User: My target is a Fis family transcriptional regulator from the Burkholderia cepacia complex, and I have a 67-residue minibinder for it.

Target: MNVGLAYHMALEALRQGRATDTDMNHLALALNMAMALCELGRGADELSRVHEAQDALVRCEPYSRTVGHWIVNGDTYKLLCDVLGLHDQQLAQAKQKEIREACKYVNRQRHAGNVIRLEEVAGHDREAGIERGSAV

Starting binder: MEEILELAMKGQISFEDFAEYMEKRGYDRDDIELLYELLLLVGNLQSKGPDSIFAALKELRRKRRRR

Predicted complex (target, then binder):
Amino acid sequence: MNVGLAYHMALEALRQGRATDTDMNHLALALNMAMALCELGRGADELSRVHEAQDALVRCEPYSRTVGHWIVNGDTYKLLCDVLGLHDQQLAQAKQKEIREACKYVNRQRHAGNVIRLEEVAGHDREAGIERGSAV
Amino acid sequence: MEEILELAMKGQISFEDFAEYMEKRGYDRDDIELLYELLLLVGNLQSKGPDSIFAALKELRRKRRRR
């Protein structure tokens, strides 16, 4: 799990003008996690700066989509660097419980796809439970 | 096992069903919850387009402005 490394690589790609949609998703995730950890008390004094970074990243999207590649202005880039540095410290200090709760908070903002029943999934482990000899 | 992990990454299995599966195999619930949440995060990074992560960020911003 290289989440911390991934957002630094994403920031470098953005600086070079070669960020992909996936890179921007890494940056957005890091900012959302940083916000959640601030709300839990880890780096709480920096919450407003994290909000500024989130807003700046959202504001760059319409123009980036119009021109066909991800671009941020220098002020936004510097703000991202500052907040991702904070996030590095948060991740180095956070307890497992804090990480878990932050992940839950961030994930609640996603609309999940169709959820299947456990019986449908357990069928792969249990699908040939009486037919272990068949390689399904 | 690998299939249930992939379903979690796709957001296509509830935590309750995921935990039931994993608890039957001896895993601790706190570890299961962390794993489930991490799988959802990873899946969001690999989902279609930037809108899944940006949608979450936009929603956070929208709620902040309306509250």
């Amino acid at each position: 799990m290289n989440v911390g490394l991934a957002y630094h690589m994403a920031l470098e790609a953005l600086r070079q003008g070669r960020a992909t949609d996936t890179d921007m998703n890494h940056l957005a995730l890091a900012l959302n996690m940083a916000m959640a950890l601030c709300e839990l008390g880890r780096g709480a004094d920096e919450l407003s700066r994290v909000h500024e970074a989130q807003d700046a990243l959202v504001r760059c999207e319409p123009y980036s989509r119009t021109v066909g590649h991800w671009i941020v202005n220098g002020d936004t880039y510097k703000l991202l660097c500052d907040v991702l540095g904070l996030h590095d410290q948060q991740l180095a200090q956070a307890k497992q419980k804090e990480i878990r709760e932050a992940c839950k908070y961030v994930n609640r903002q996603r609309h999940a796809g169709n959820v299947i029943r456990l019986e449908e999934v357990a069928g792969h482990d249990r699908e040939a439970g009486i037919e272990r000899g068949s390689a399904v | 096992m690998e299939e249930i992990l992939e379903l979690a990454m796709k957001g296509q299995i509830s935590f309750e069903d995921f935990a039931e599966y994993m608890e039957k195999r001896g895993y601790d619930r706190d570890d299961i919850e962390l794993l489930y949440e991490l799988l959802l995060l990873v899946g969001n990074l690999q989902s279609k387009g930037p809108d899944s992560i940006f949608a979450a960020l936009k929603e956070l911003r929208r709620k902040r402005r309306r509250r």

Where is the site?

Advisor: It lies mostly on target helices. Binder helix 3 runs along the target's Gln96 to Arg110, while helix 4 covers its Ala28, Leu29 and Val58. The structures and binding effects here are all computed rather than measured, and may be mistaken.

User: Should I order E37S? Does it bind better or worse than the start?

Advisor: Worse; predicted binding drops. Binder Glu37, in helix 3, rests against target Cys103 and Lys104 and hydrogen-bonds to Asn107. The variant has no reliable placement, but serine is probably too short to make those contacts.

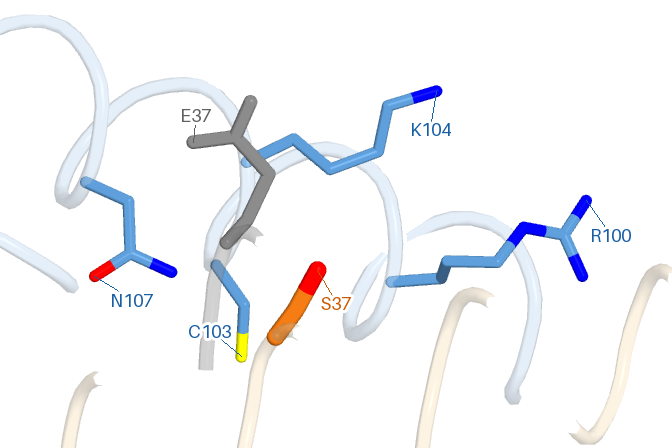
E37S near target Cys103, Lys104 and Asn107, with the old side chain gray, the new one orange and target residues blue. Here and below, any dashes link polar atoms that lie close in one sampled model; a bond that most other predictions lack is treated as absent in the text.

User: True or false: E33D+I53T+A56S strengthens binding.

Advisor: False; modelled binding weakens. Binder Glu33 forms salt bridges with target Arg100 and Lys104, Ile53 touches target Asn25, Ala28 and Leu29, and Ala56 meets target Gln109. The new complex is uncertain, and no single mutation can be blamed.

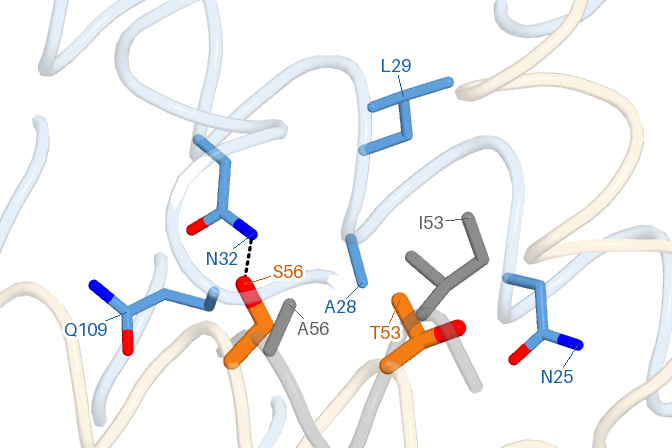
I53T+A56S near target Asn25, Ala28, Leu29 and Gln109.

User: How does predicted affinity change with L40D?

Advisor: Predicted affinity falls. Binder Leu40, in helix 3, leans on target Asn107. No dependable pose emerges for aspartate, though its short, negatively charged side chain may be costly to shield from water there.

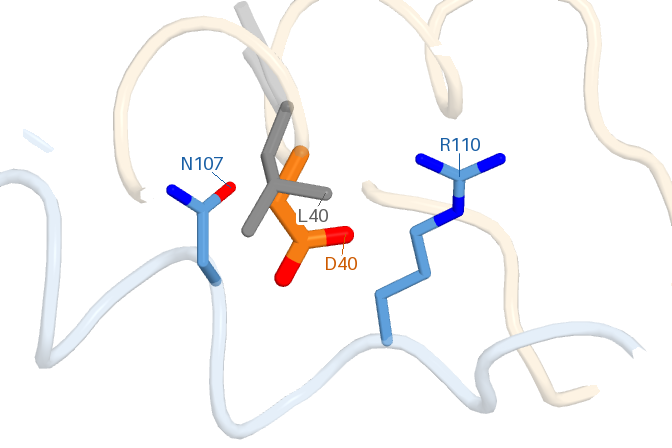
L40D laid onto the earlier design's pose, beside target Asn107 and Arg110.

User: Is R61V a gain-of-affinity mutation?

Advisor: Yes, computed affinity improves. Binder Arg61, in helix 4, forms a salt bridge with target Asp55 but sits near the target's positive Arg59. Valine still touches target Asp55 and Val58 and adds Gln54. Compact packing and less repulsion plausibly outweigh the lost bridge. This becomes the best design so far, the base for further mutations.

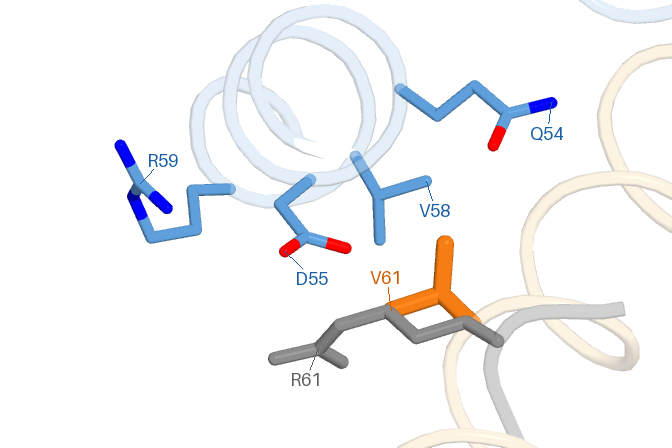
R61V among target Gln54, Asp55, Val58 and Arg59.

User: If I drop L34Y+L45H+S52Y from the panel, do I miss a better binder?

Advisor: No, predicted binding declines sharply. Binder Leu34 lies against target Gln96, Ile99 and Arg100, and Leu45 against target Asn25, His26 and Leu29, while Ser52 only grazes target Asn25. The new rings may crowd the interface, but the variant cannot be placed reliably and their effects are inseparable.

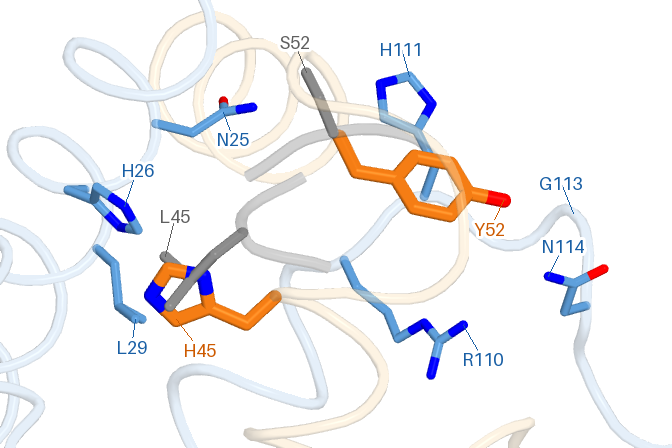
L45H+S52Y near target Asn25, His26, Leu29 and Arg110.

User: Tell me whether I53F affects binding.

Advisor: It doesn't appear to in the predictions. In binder helix 4, phenylalanine keeps isoleucine's contacts with target Asn25 and Leu29, leaves Ala28 and reaches Val106 and Arg110. Meanwhile binder Leu41 loses target Val106, and binder Leu45 no longer packs against Asn25, so the changes may cancel. Ile53 stays for this round.

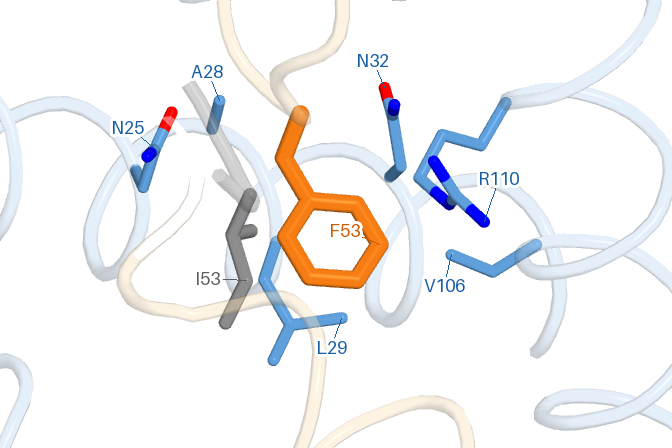
I53F among target Asn25, Leu29, Val106 and Arg110.

User: I'm considering ordering L41Q+Q46T+L57N. Is it better or worse than the best design so far?

Advisor: Far worse; expected binding drops steeply. Binder Leu41 contacts target Leu29, Cys103, Val106 and Asn107, and binder Leu57 contacts target Ala28, Gln54 and Val58. Binder Gln46 hardly reaches the target. With no trustworthy pose, I can only infer that making both leucines polar spoils hydrophobic packing.

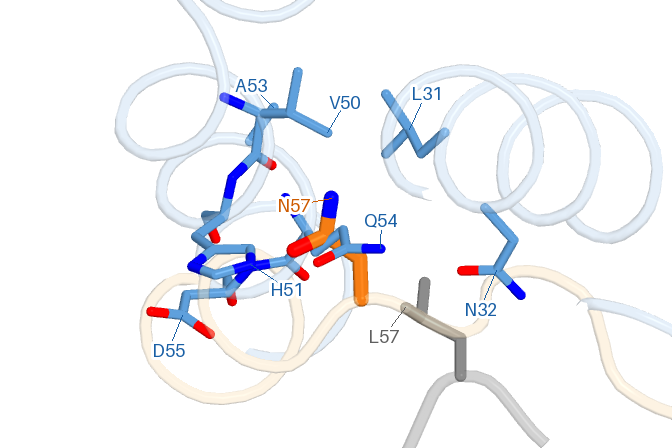
L57N laid onto the earlier design's pose, near target Leu31, Asn32 and Gln54.

User: True or false: R64H strengthens binding.

Advisor: False; predicted binding gets weaker. Binder Arg64, in helix 4, hydrogen-bonds to target Gln54 and the His51 backbone and forms a salt bridge with Asp55. Histidine, shorter and mostly neutral, only rests against target His51, which likely explains the loss.

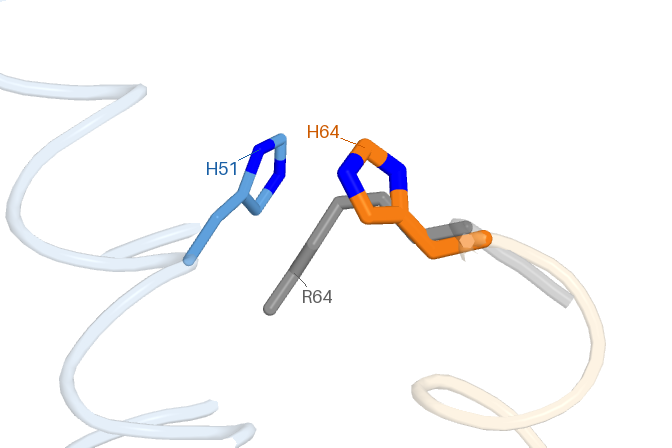
R64H beside target His51, with the old binder laid onto the new pose.

User: Describe what L34Q does to predicted affinity.

Advisor: Predicted affinity falls. Binder Leu34 fits against target Gln96, Ile99 and Arg100, whereas glutamine merely brushes Gln96 and Arg100. Binder Asp31 also loses its hydrogen bond to target Gln96. This patch seems to prefer a nonpolar partner.

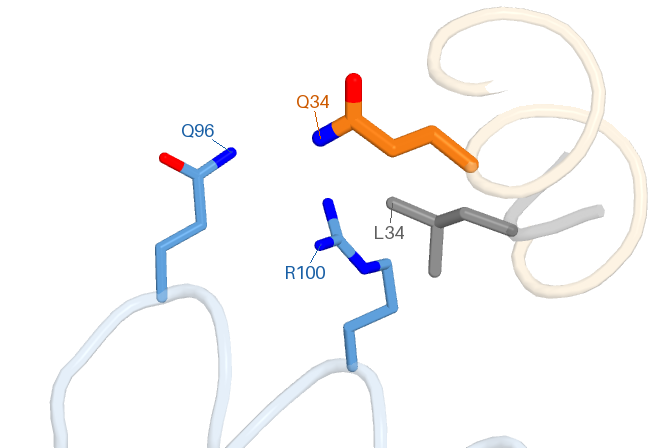
L34Q beside target Gln96 and Arg100, with the old binder laid onto the new pose.

User: Does F54N gain affinity?

Advisor: No, it reduces modelled affinity. Binder Phe54, in helix 4, nestles among target Met24, Ala28, Leu57, Glu61 and Trp70. Small, polar asparagine makes only glancing contacts, presumably leaving this largely hydrophobic pocket unfilled.

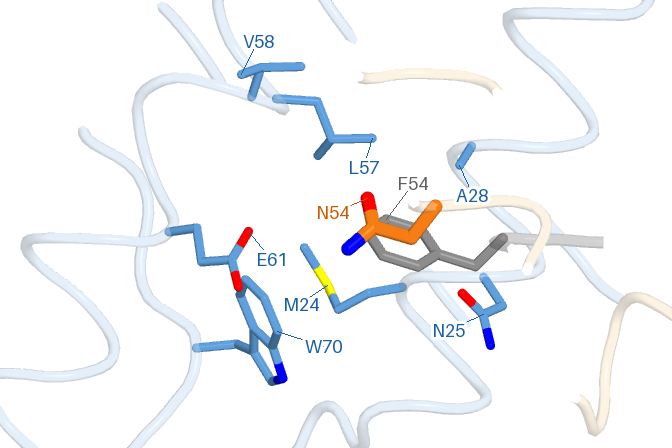
F54N among target Met24, Ala28, Leu57, Glu61 and Trp70.

User: If I drop I53A, do I miss a better binder?

Advisor: Yes, keep it; it is predicted to bind better. Alanine gives up target Ala28 but retains Asn25 and Leu29. Binder Leu57 and Leu60 now reach target Asn32, and the former also meets the target's own Leu57, so the smaller side chain may let helix 4 settle in. I53A joins R61V in the best design so far.

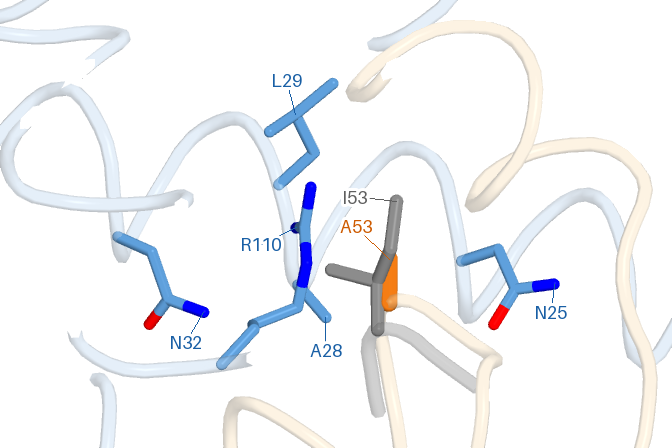
I53A near target Asn25, Ala28, Leu29 and Asn32.

User: Does P50L affect binding?

Advisor: It seems to: computed binding weakens. Neither residue at this binder loop position touches the target steadily, so direct contacts don't explain it. Binder Arg65 gains a salt bridge to target Asp55, but binder Leu45 and Ser47 lose backbone hydrogen bonds to target Asn25. Proline's rigidity may hold the loop in shape.

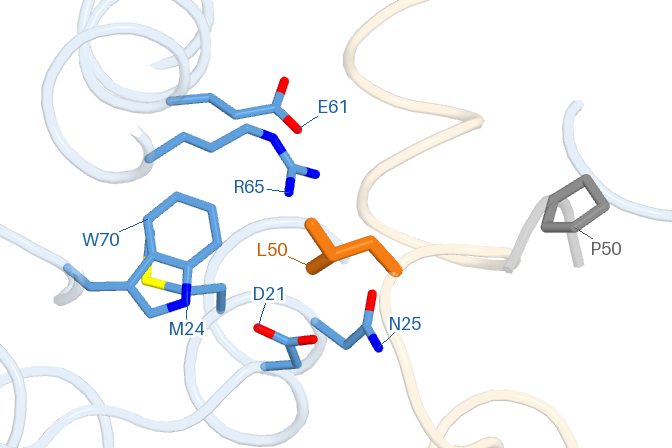
P50L with target Met24, Asn25 and Trp70, the old binder laid onto the new pose.

User: I'm deciding whether to order N44Q. Better or worse?

Advisor: Better; predicted binding improves. Binder Asn44, in helix 3, hydrogen-bonds to target Arg110. Glutamine, one carbon longer, still touches Arg110 but bonds to target Asn107 and makes a backbone hydrogen bond with Asn25. Binder Pro50 now meets target His111, and binder Asp51 forms a salt bridge with target Arg110. The extra reach probably helps, and N44Q is carried forward.

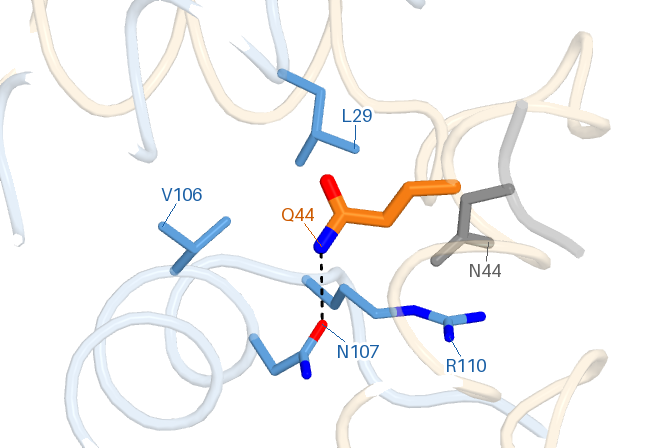
N44Q near target Leu29, Val106, Asn107 and Arg110.

User: True or false: L40K strengthens binding.

Advisor: False; modelled binding is essentially unchanged. Lysine lies against target Asn107 as leucine does, though a backbone hydrogen bond with target Arg110 disappears. Its long carbon chain may stand in for leucine in a way aspartate cannot. This round leaves the best design so far as it is.

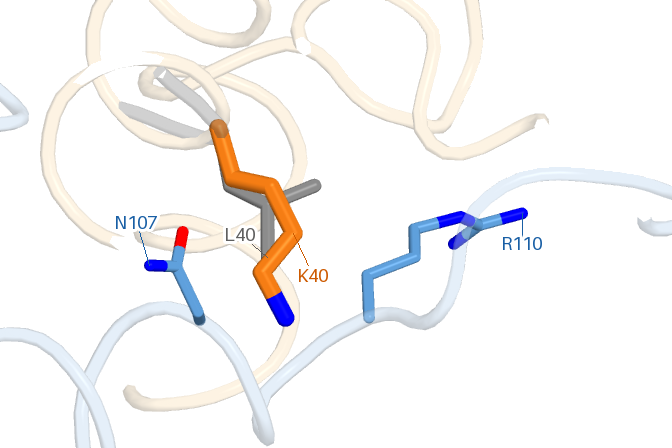
L40K beside target Asn107 and Arg110.

User: Describe the change in predicted affinity from L40K+L45V+A56I.

Advisor: Predicted affinity rises. Binder Ala56 scarcely reaches the target, whereas Ile56 presses against target Gln109 and Arg110. Binder Val45 keeps target Asn25 and His26 but loses Leu29, and binder Lys40 preserves leucine's contacts. Added packing from isoleucine is a plausible cause, but no variant isolates it. All three are carried forward.

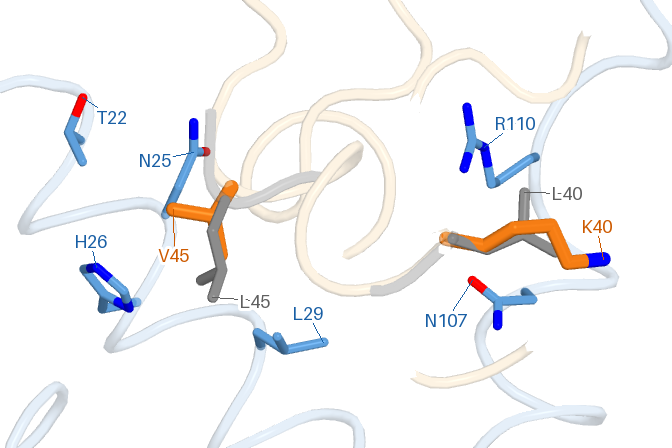
L45V+L40K near target Asn25, His26, Leu29, Asn107 and Arg110.

User: Is S52R a gain-of-affinity mutation?

Advisor: No, expected affinity is about the same. Binder Ser52, in the loop, just skims target Asn25. Arginine adds no packing and comes near the like-charged target Arg65, apparently at little cost. Serine stays.

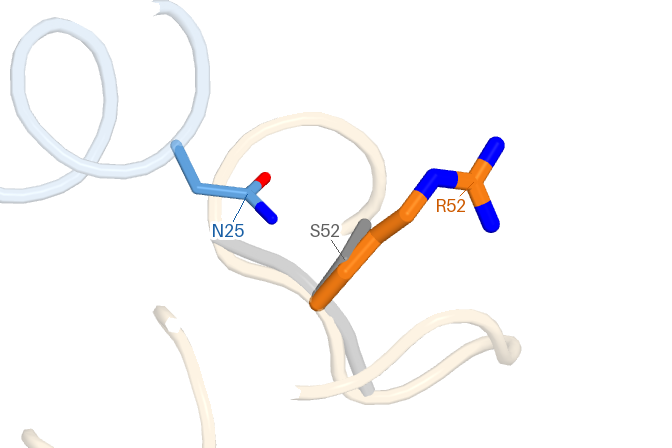
S52R near target Asn25.

User: Would dropping P50N+D51G+L57F mean missing a better binder?

Advisor: No, predicted binding declines greatly. The binder loop loses Pro50's contact with target His111 and Asp51's bonds to target Arg110 and His111. Binder Phe57 keeps leucine's partners and adds target Leu31 and Asn32. A loosened loop or a crowding ring could be responsible; this round cannot separate them.

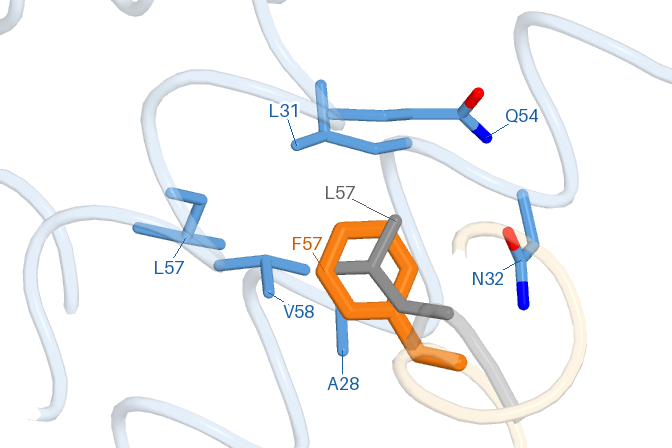
L57F among target Ala28, Leu31, Asn32, Gln54, Leu57 and Val58.

User: Which design is best overall?

Advisor: The one carrying L40K+N44Q+L45V+I53A+A56I+R61V. It is predicted to bind far better than the start, with a confidently modelled interface.

Its sequence: MEEILELAMKGQISFEDFAEYMEKRGYDRDDIELLYELLKLVGQVQSKGPDSAFAILKELVRKRRRR

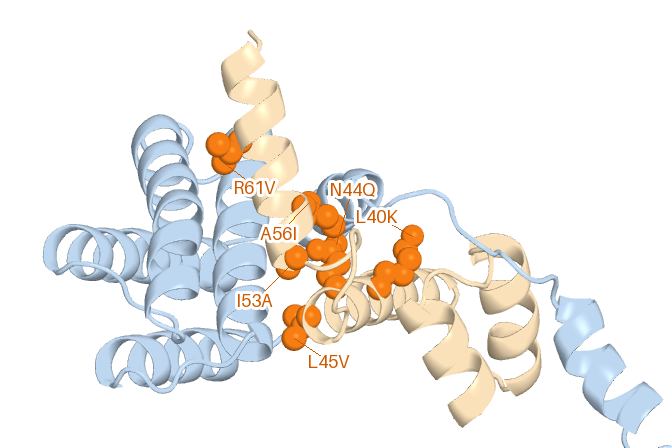
The whole final complex, with the target pale blue, the binder pale orange and side chains that differ from the start as orange spheres.

User: What does this target want from a binder?

Advisor: The predictions favor two helices with nonpolar contacts flanked by long polar side chains. On binder helix 3, that means Leu34 and probably Leu41 for packing, with Glu37 and Gln44 hydrogen-bonding to target Asn107. Binder position 40 accepts leucine or lysine.

On binder helix 4, they favor small Ala53, aromatic Phe54 in the pocket by target Trp70, compact Val61, and Arg64 reaching target Gln54 and Asp55. In the binder's loop, Pro50 is worth keeping. Support for binder Val45, Asp51, Ile56 and Leu57, as for Leu41, rests on contacts and combined mutations.

They disfavor shortening binder Glu37 or Arg64, putting aspartate at position 40, and placing polar side chains at the hydrophobic anchors 34 and 54.